The target, an endospore appendages core domain-containing protein from Bacillaceae (possibly a single domain of it), had this sequence: MCGVYSDSGSACCPQAQIVQEEICGNINELLVAETLWEAPAGSYVSATFQVFNSASSAGSIVTAGDVVLTALPGNTVSESVNNPTLFTVTTLAGITGTYCITLYKRVLA

The binder, a nanobody, started as: EVQLVESGGGLVQAGESLRLSCAASGSSGIIEQGGWYRQPPGKQREGVAAIVSSGWTSYAESVKGRFAISKANAKNTVYLQMNSLRPEDTAVYYCKVQLGSTSYWGQGTQVTVSS

Folding the sequences together gives this model.
Amino acid sequence: MCGVYSDSGSACCPQAQIVQEEICGNINELLVAETLWEAPAGSYVSATFQVFNSASSAGSIVTAGDVVLTALPGNTVSESVNNPTLFTVTTLAGITGTYCITLYKRVLA
Amino acid sequence: EVQLVESGGGLVQAGESLRLSCAASGSSGIIEQGGWYRQPPGKQREGVAAIVSSGWTSYAESVKGRFAISKANAKNTVYLQMNSLRPEDTAVYYCKVQLGSTSYWGQGTQVTVSS
Repeated sequence: MCGVYSDSGSACCPQAQIVQEEICGNINELLVAETLWEAPAGSYVSATFQVFNSASSAGSIVTAGDVVLTALPGNTVSESVNNPTLFTVTTLAGITGTYCITLYKRVLA
Repeated sequence: EVQLVESGGGLVQAGESLRLSCAASGSSGIIEQGGWYRQPPGKQREGVAAIVSSGWTSYAESVKGRFAISKANAKNTVYLQMNSLRPEDTAVYYCKVQLGSTSYWGQGTQVTVSS
């Protein structure tokens, strides 16, 4: 960290900013390892993946990739990870659901 | 260079059975999620069955009770047992599997059910 307390004549580091991006969408039934989002390694610092499974759904929504989540009908599940690259979903018959991905990346201002 | 090899398709009479296989080669990982889609003549591709790493399975309503999906991790293979076949099951069947960070499609295998 470029800090005031280490003021030994060092040049100040560029100030980094964290930029938030959000991607949401619908989840259809009968998907097999369907990629909802992907990115090259190092593209993002962290992400929170969230899945909502409608209470009317006939079964679970299962994710894979950086997070492995199982959403039962009527539930929302989420998990945060560092350095995300892949988010896939597999759904059962009779599924209605949604997903949201909150992504954070570092940029120099 | 992961390759999926589908087999087991063909021409059968209504009421008969077929077993489709989808074997992954060229990967050091195991199949984490897998399943089958089919594309009937002149129609859009549709999901048929899915299996996930926990052992959960799911099926399209039109095939429930007749089809069974399974996987053999030691062989890196996903299977679809299709019983009591009907003419409307005629389609090109595609396997799709997730190995590690990548999903792969099979080449497709024709299943034709004659009345």

The site comprised the target's strand residues Glu34, Thr35, Val62, Ala64, Leu86, Thr88, Thr90 and Thr91, along with loop residues 30 to 33, Gly59, Ser60, Gly65, Leu92 and Ala93. Its side chains were mostly aliphatic or small and polar. Residues are numbered sequentially along each chain, without an antibody numbering scheme. All structures and binding outcomes here were computed, and none was checked by experiment.

At the start, the nanobody's framework Tyr37 lay against the target's Val32 and hydrogen bonded to its backbone. CDR1 contributed Gln33, CDR2 contributed Ala50, Val52, Trp56 and Ser58, and CDR3 contributed Lys96 and Gln98. Each candidate made one replacement in the nanobody and was compared with the working design, the best found up to that point.

The first candidate was G100L, at a CDR3 glycine that only grazed the target's Leu86. The calculation had no clear preference between the two versions. Leucine found no lasting partner, and the nanobody's Gln33, Trp56 and Gln98 each lost some packing. A larger hydrophobic side chain apparently offered little where it did not settle against the target.

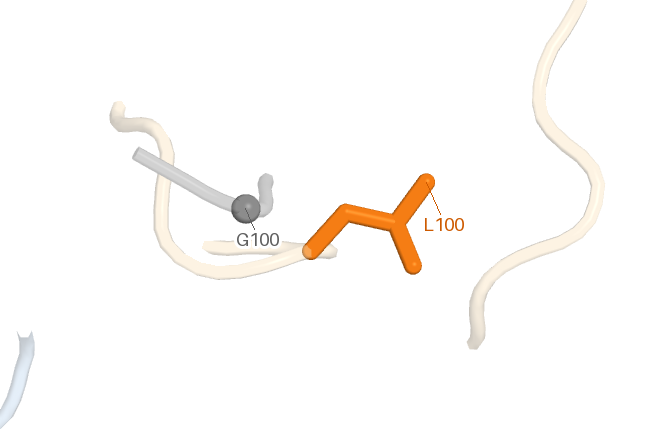
G100L, with the old side chain in gray and the new one in orange; target residues, blue in these close-ups, are too distant to be drawn here. Here and below, any dashes link polar atoms that lie close in one sampled model; only those that persist from model to model count as bonds in the text.

In CDR2, S58G removed a serine side chain that rested against the target's Leu92, at a position that also hydrogen bonded to the backbone of Ala93. The modelled interface was about as good as before. Glycine kept only a faint contact with Leu92, so the hydrogen bond seemed dispensable. The starting sequence remained the working design.

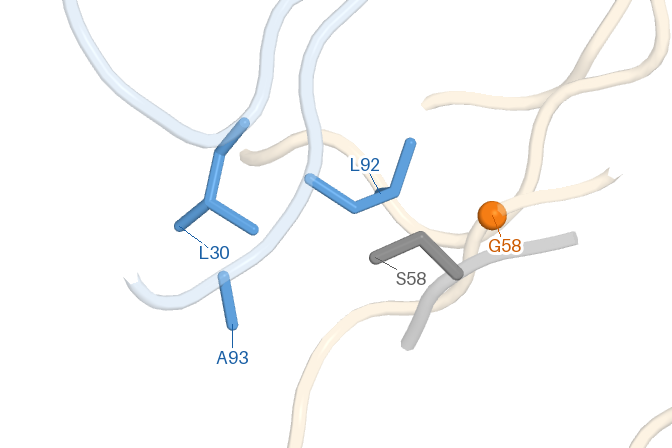
S58G beside the target's Leu30, Leu92 and Ala93.

G35S added a small polar side chain to a CDR1 glycine that lay just within reach of the target's Val32. This replacement was disfavored by the calculation, and the nanobody could no longer be placed reliably. There may have been too little room near Val32 for even a serine.

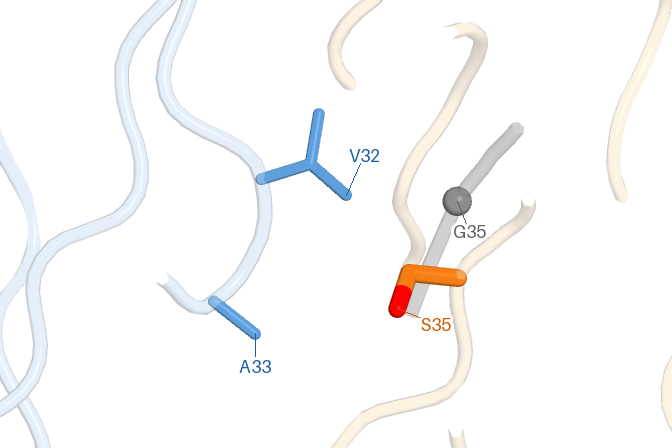
G35S near the target's Val32 and Ala33.

The next candidate, W56I, exchanged the CDR2 tryptophan lying against the target's Ser60 and Leu92 for a smaller, branched hydrophobe. Predicted binding was essentially unchanged. Isoleucine made only glancing contact with the target's Val62 and Thr70, suggesting that the large aromatic ring had contributed little net benefit.

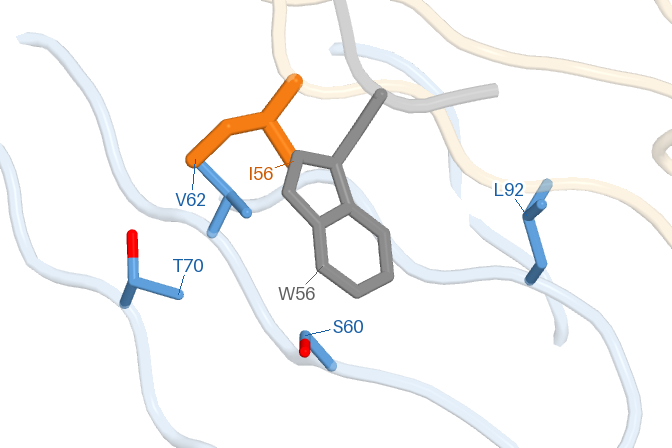
W56I with the target's Ser60, Val62, Thr70 and Leu92.

Lys96 of CDR3 leaned on the target's Val32 and formed a salt bridge with Glu34, and K96G removed its side chain entirely. The change was predicted to destabilize the complex, and no trustworthy binding arrangement emerged. Lysine offers both a hydrocarbon stem and a charged tip. Losing either could have mattered, as could the added flexibility of glycine.

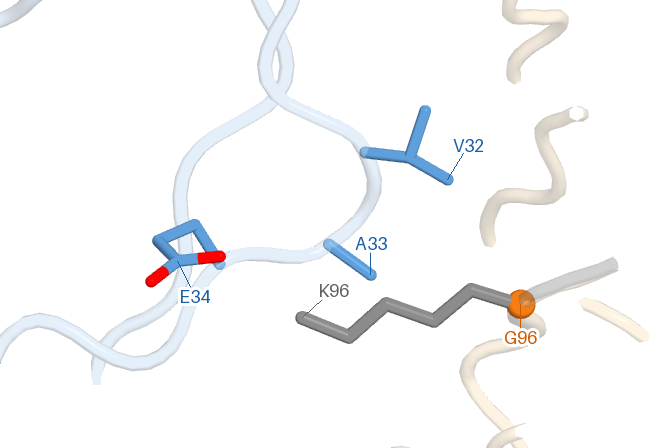
K96G laid onto the earlier design's pose, with the target's Val32, Ala33 and Glu34.

S58W put the largest side chain in place of the CDR2 serine that met the target's Leu92 and Ala93. It was computed to be unfavorable, with the nanobody's position left uncertain. Since glycine had been tolerated here, crowding by the rigid indole ring was a likelier cause than loss of the serine's hydrogen bond.

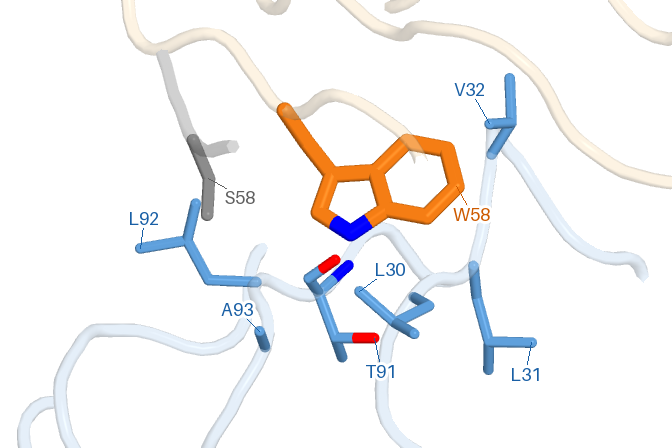
S58W among the target's residues 30 to 32 and 91 to 93.

With G35F, the CDR1 glycine that brushed the target's Val32 became a phenylalanine. The modelled interface deteriorated, and the prediction did not settle on a dependable pose. Phenylalanine can pair well with valine when space allows, but both a small polar and a large nonpolar residue had now fared poorly here, which pointed to limited room.

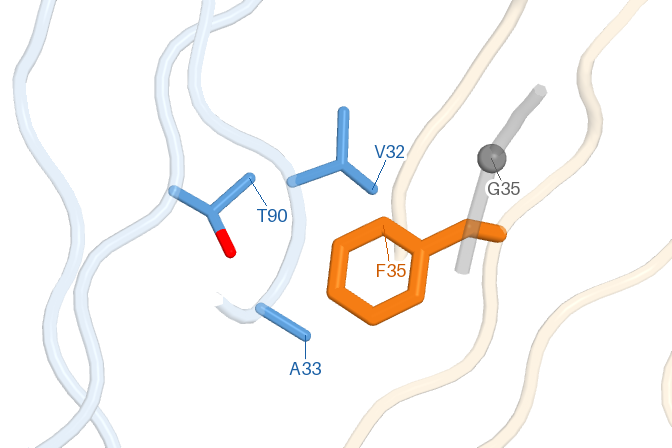
G35F with the target's Val32, Ala33 and Thr90.

Q33Y replaced a CDR1 glutamine that touched the target's Ala33 and Ala64 and hydrogen bonded to Thr88 and Thr90. The calculation disfavored the tyrosine and gave no reliable docking geometry. A slim, flexible amide can donate and accept hydrogen bonds among threonines, whereas a stiff ring probably could not fit the same space.

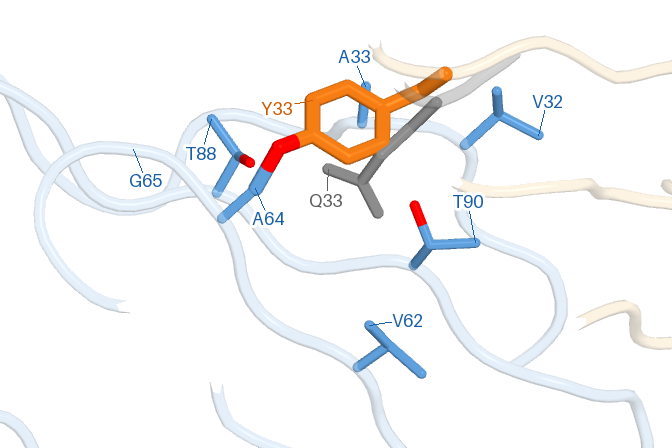
Q33Y facing the target's Ala33, Val62, Ala64, Thr88 and Thr90.

Val52 in CDR2 sat against the target's Val62 and Thr90, and V52K substituted a long, positively charged residue. This was predicted to destabilize the complex, whose arrangement became doubtful. The likely cost was that of pressing a charge against an uncharged, largely nonpolar patch.

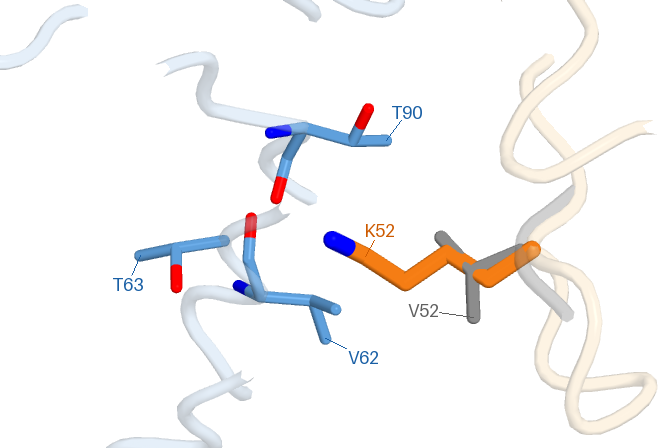
V52K laid onto the earlier design's pose, with the target's Val62, Thr63 and Thr90.

S58M offered a flexible hydrophobic side chain in place of the serine beside the target's Leu92 and Ala93. The computed outcome was about level with the working design. Methionine reached the target's Val62, Thr90 and Leu92 but gave up the hydrogen bond to Ala93. It could presumably bend where tryptophan could not, yet its wider contact brought no net gain, and it was not kept.

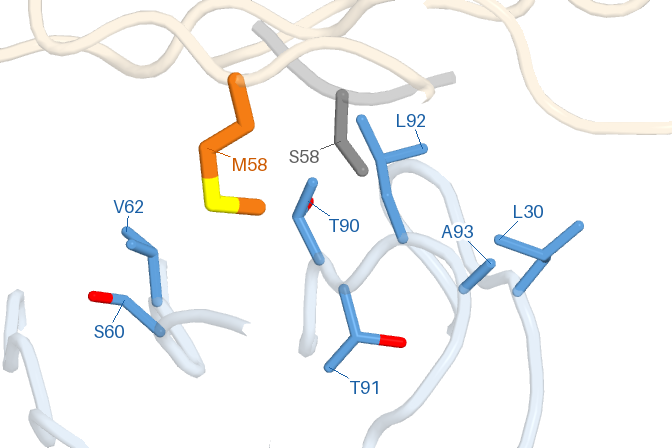
S58M with the target's Val62, Thr90, Leu92 and Ala93.

W56E introduced an acidic side chain where the CDR2 tryptophan lay against the target's Ser60 and Leu92. The calculation strongly favored it, and it became part of the working design. Glutamate retained contact with Leu92 and hydrogen bonded to Ser60. Elsewhere, the nanobody's Gln33 left the target's Ala33 and Ala64 and traded its hydrogen bond to Thr90 for packing, while Gln98 gained contact with the target's Ala33. Because isoleucine had made no difference, polar character probably mattered more than simply removing the ring.

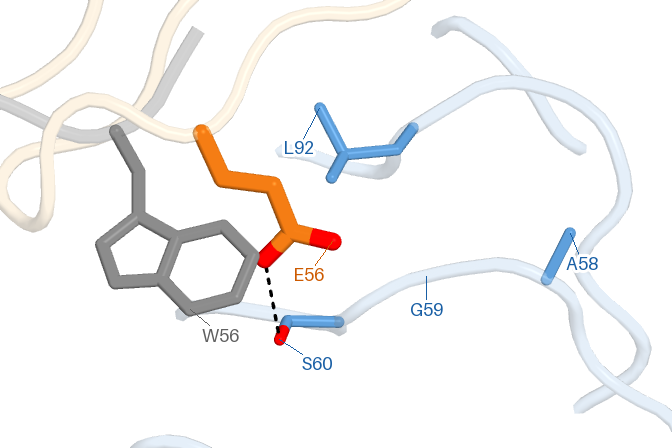
W56E near the target's Ala58, Gly59, Ser60 and Leu92.

S58G was then tried with Glu56 present, at a serine that now touched both Leu92 and Ala93 of the target and still hydrogen bonded to the Ala93 backbone. The modelled interface improved, and the glycine was carried forward. It only skimmed the target's Leu30 and Leu92. The nanobody's Gln33 regained its hydrogen bond to Thr90 and Ser103 formed one to the backbone of the target's Ala33, although Glu56 lost its bond to Ser60 and Gln98 lost some packing. Glycine may have let the nanobody settle differently. The same replacement had been neutral alongside Trp56, so its value depended on context.

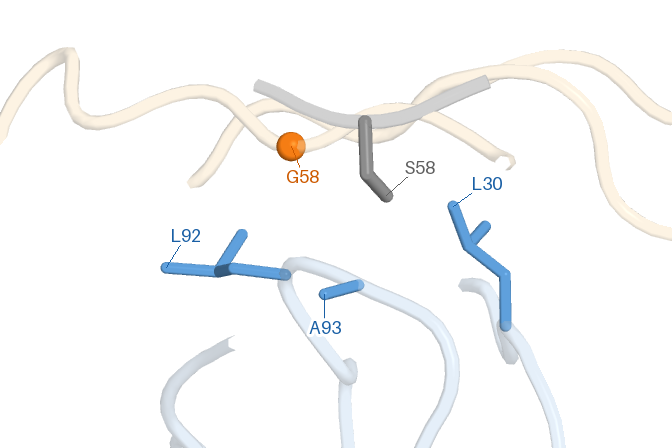
S58G in the Glu56 background, with the target's Leu30, Leu92 and Ala93.

In CDR3, S103P replaced the serine that had just formed a hydrogen bond to the backbone of the target's Ala33. Proline was predicted to stabilize the complex and joined the working design. Its ring nestled against the target's Ala33 and Thr88. The nanobody's Tyr37 gained a hydrogen bond to Glu34, and Gln33 reached Val62 while losing its bond to Thr90. A compact nonpolar ring plausibly suited the methyl groups of alanine and threonine, and it may also have stiffened the loop.

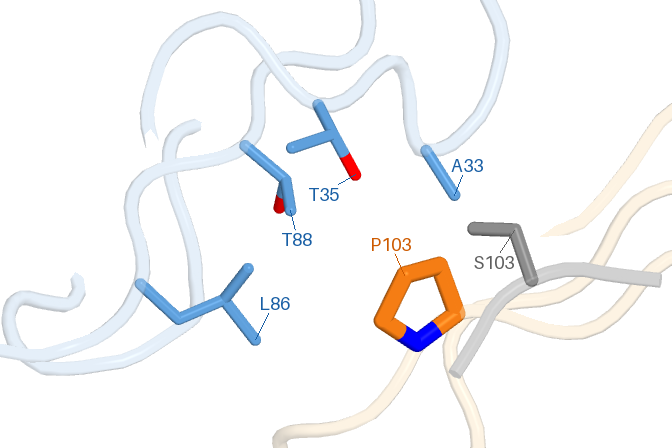
S103P with the target's Ala33, Thr35, Leu86 and Thr88.

G35D placed a carboxylate at the CDR1 glycine on the fringe of the target's Val32. It was computed to be highly unfavorable, and no credible pose was obtained. As with serine and phenylalanine, lack of space was a plausible cause, perhaps compounded by burying a charge beside a hydrophobic residue.

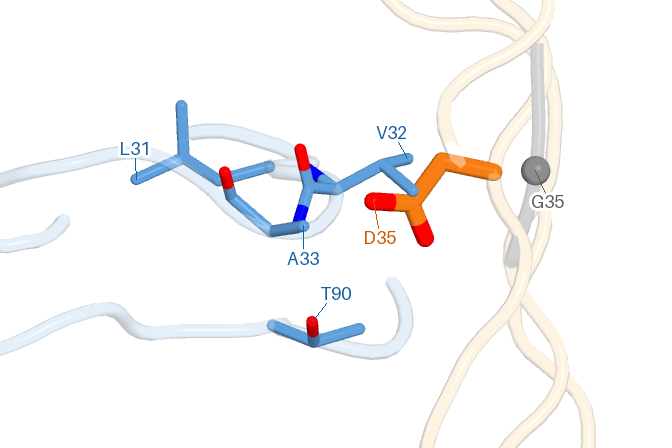
G35D laid onto the earlier design's pose, with the target's Leu31, Val32, Ala33 and Thr90.

T57N exchanged one small polar residue for another at a CDR2 position in marginal contact with the target's Leu92. The modelled interface neither improved nor deteriorated appreciably, and threonine stayed. Asparagine was just as peripheral. The nanobody's Ala50 picked up the target's Leu30, while Val52 lost Leu92 and Lys96 lost its salt bridge to Glu34, hinting that this ion pair was not the whole of the lysine's value.

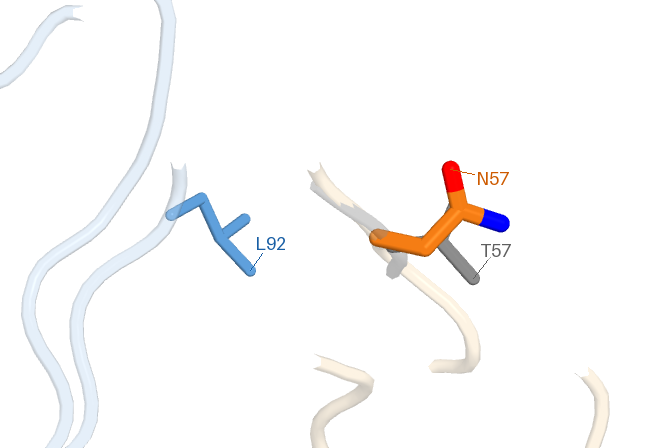
T57N next to the target's Leu92.

Gln98 in CDR3 lay against the target's Ala33, Ala64 and Thr88 and hydrogen bonded to Thr88; Q98H replaced its amide with an imidazole. The calculation heavily disfavored this candidate. Histidine kept all those contacts, so they did not explain the result. Among the changes elsewhere, the nanobody's Gln33 traded packing against Val62 and Thr90 for a hydrogen bond to Thr90, and Lys96 lost a hydrogen bond to the Val32 backbone. The ring may have disturbed the fit of its neighbors.

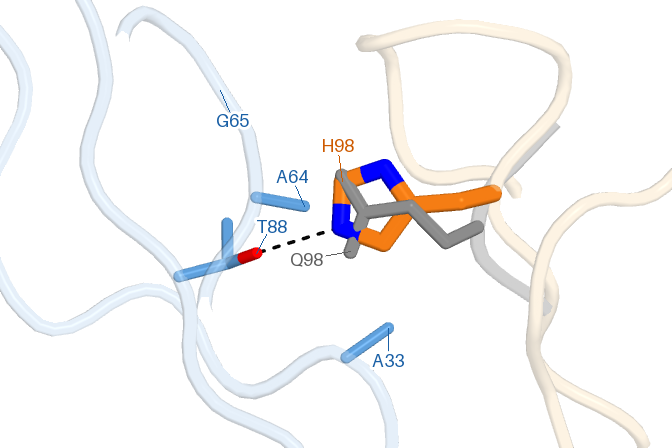
Q98H with the target's Ala33, Ala64, Gly65 and Thr88.

P103G removed the CDR3 proline ring that rested on the target's Ala33 and Thr88. The modelled interface deteriorated sharply. Glycine held no persistent contact, the nanobody's Gln98 lost the target's Ala33, and Lys96 again lost its bond to the Val32 backbone. Together with the serine comparison, this suggested that proline supplied useful packing, rigidity or both.

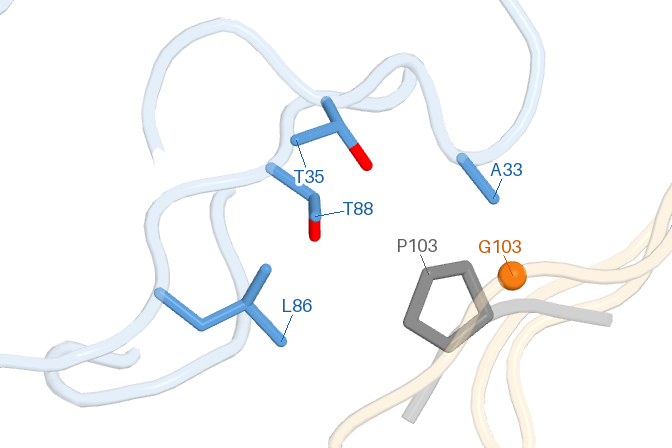
P103G with the target's Ala33, Thr35, Leu86 and Thr88.

V52L lengthened the CDR2 valine that now contacted the target's Val62, Thr90 and Leu92. Predicted stability hardly moved, and valine was retained. Leucine met the same partners, while the nanobody's Ala50 gained Leu30, Lys96 lost its salt bridge and Gln98 lost packing against Thr88. Unlike lysine, leucine preserved the aliphatic character that this patch seemed to prefer.

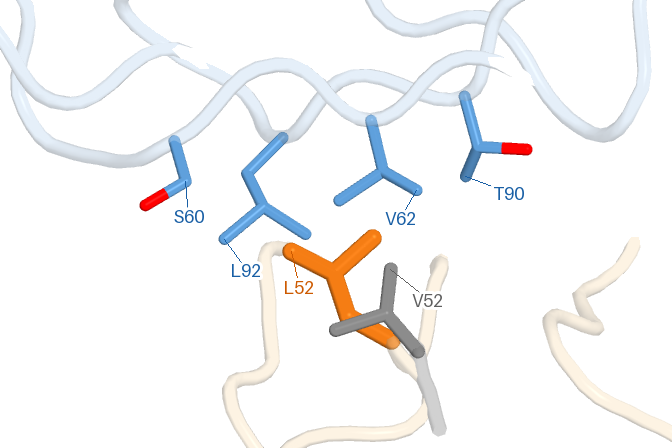
V52L with the target's Ser60, Val62, Thr90 and Leu92.

The best design overall therefore carried W56E, S58G and S103P: EVQLVESGGGLVQAGESLRLSCAASGSSGIIEQGGWYRQPPGKQREGVAAIVSSGETGYAESVKGRFAISKANAKNTVYLQMNSLRPEDTAVYYCKVQLGSTPYWGQGTQVTVSS

The calculation favored it over the starting design by a wide margin, and its interface was predicted with confidence. In this model Glu56 again hydrogen bonded to the target's Ser60, and the nanobody's Ser101 touched Gly65.

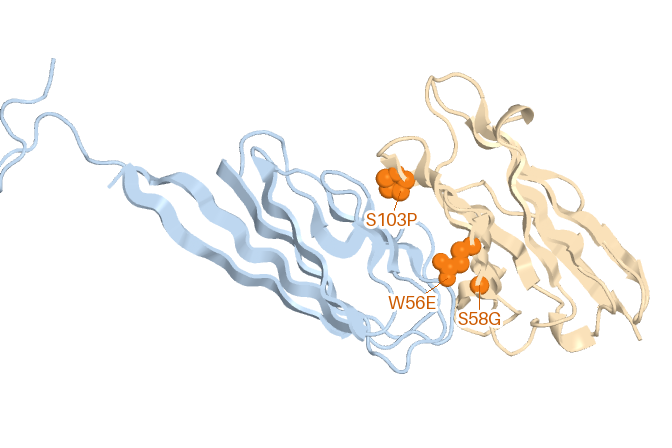
The whole final complex, with the target in pale blue, the nanobody in pale orange and the side chains that differ from the start as orange spheres.

The predictions favored a binder that gripped the target's Val32, Ala33 and Glu34 with Tyr37 and Lys96, combining nonpolar contact, backbone hydrogen bonds and polar partners for the glutamate, although Tyr37 itself was never varied. Across the target's Val62, Ala64, Thr88 and Thr90, they preferred flexible glutamines at binder positions 33 and 98 and an aliphatic residue, valine or leucine, at 52. They also favored glutamate at binder position 56, facing Ser60 and Leu92, glycine at 58 once that glutamate was present, and proline at 103 against the target's Ala33 and Thr88.

The replacements tried at binder positions 57 and 100 offered no predicted gain. The features to avoid, according to the calculation, were any of the tested side chains at 35, tyrosine at 33, histidine at 98, lysine at 52, tryptophan at 58, and glycine at 96 or 103. In these models the target favored a close fit with well-placed polar groups over added bulk.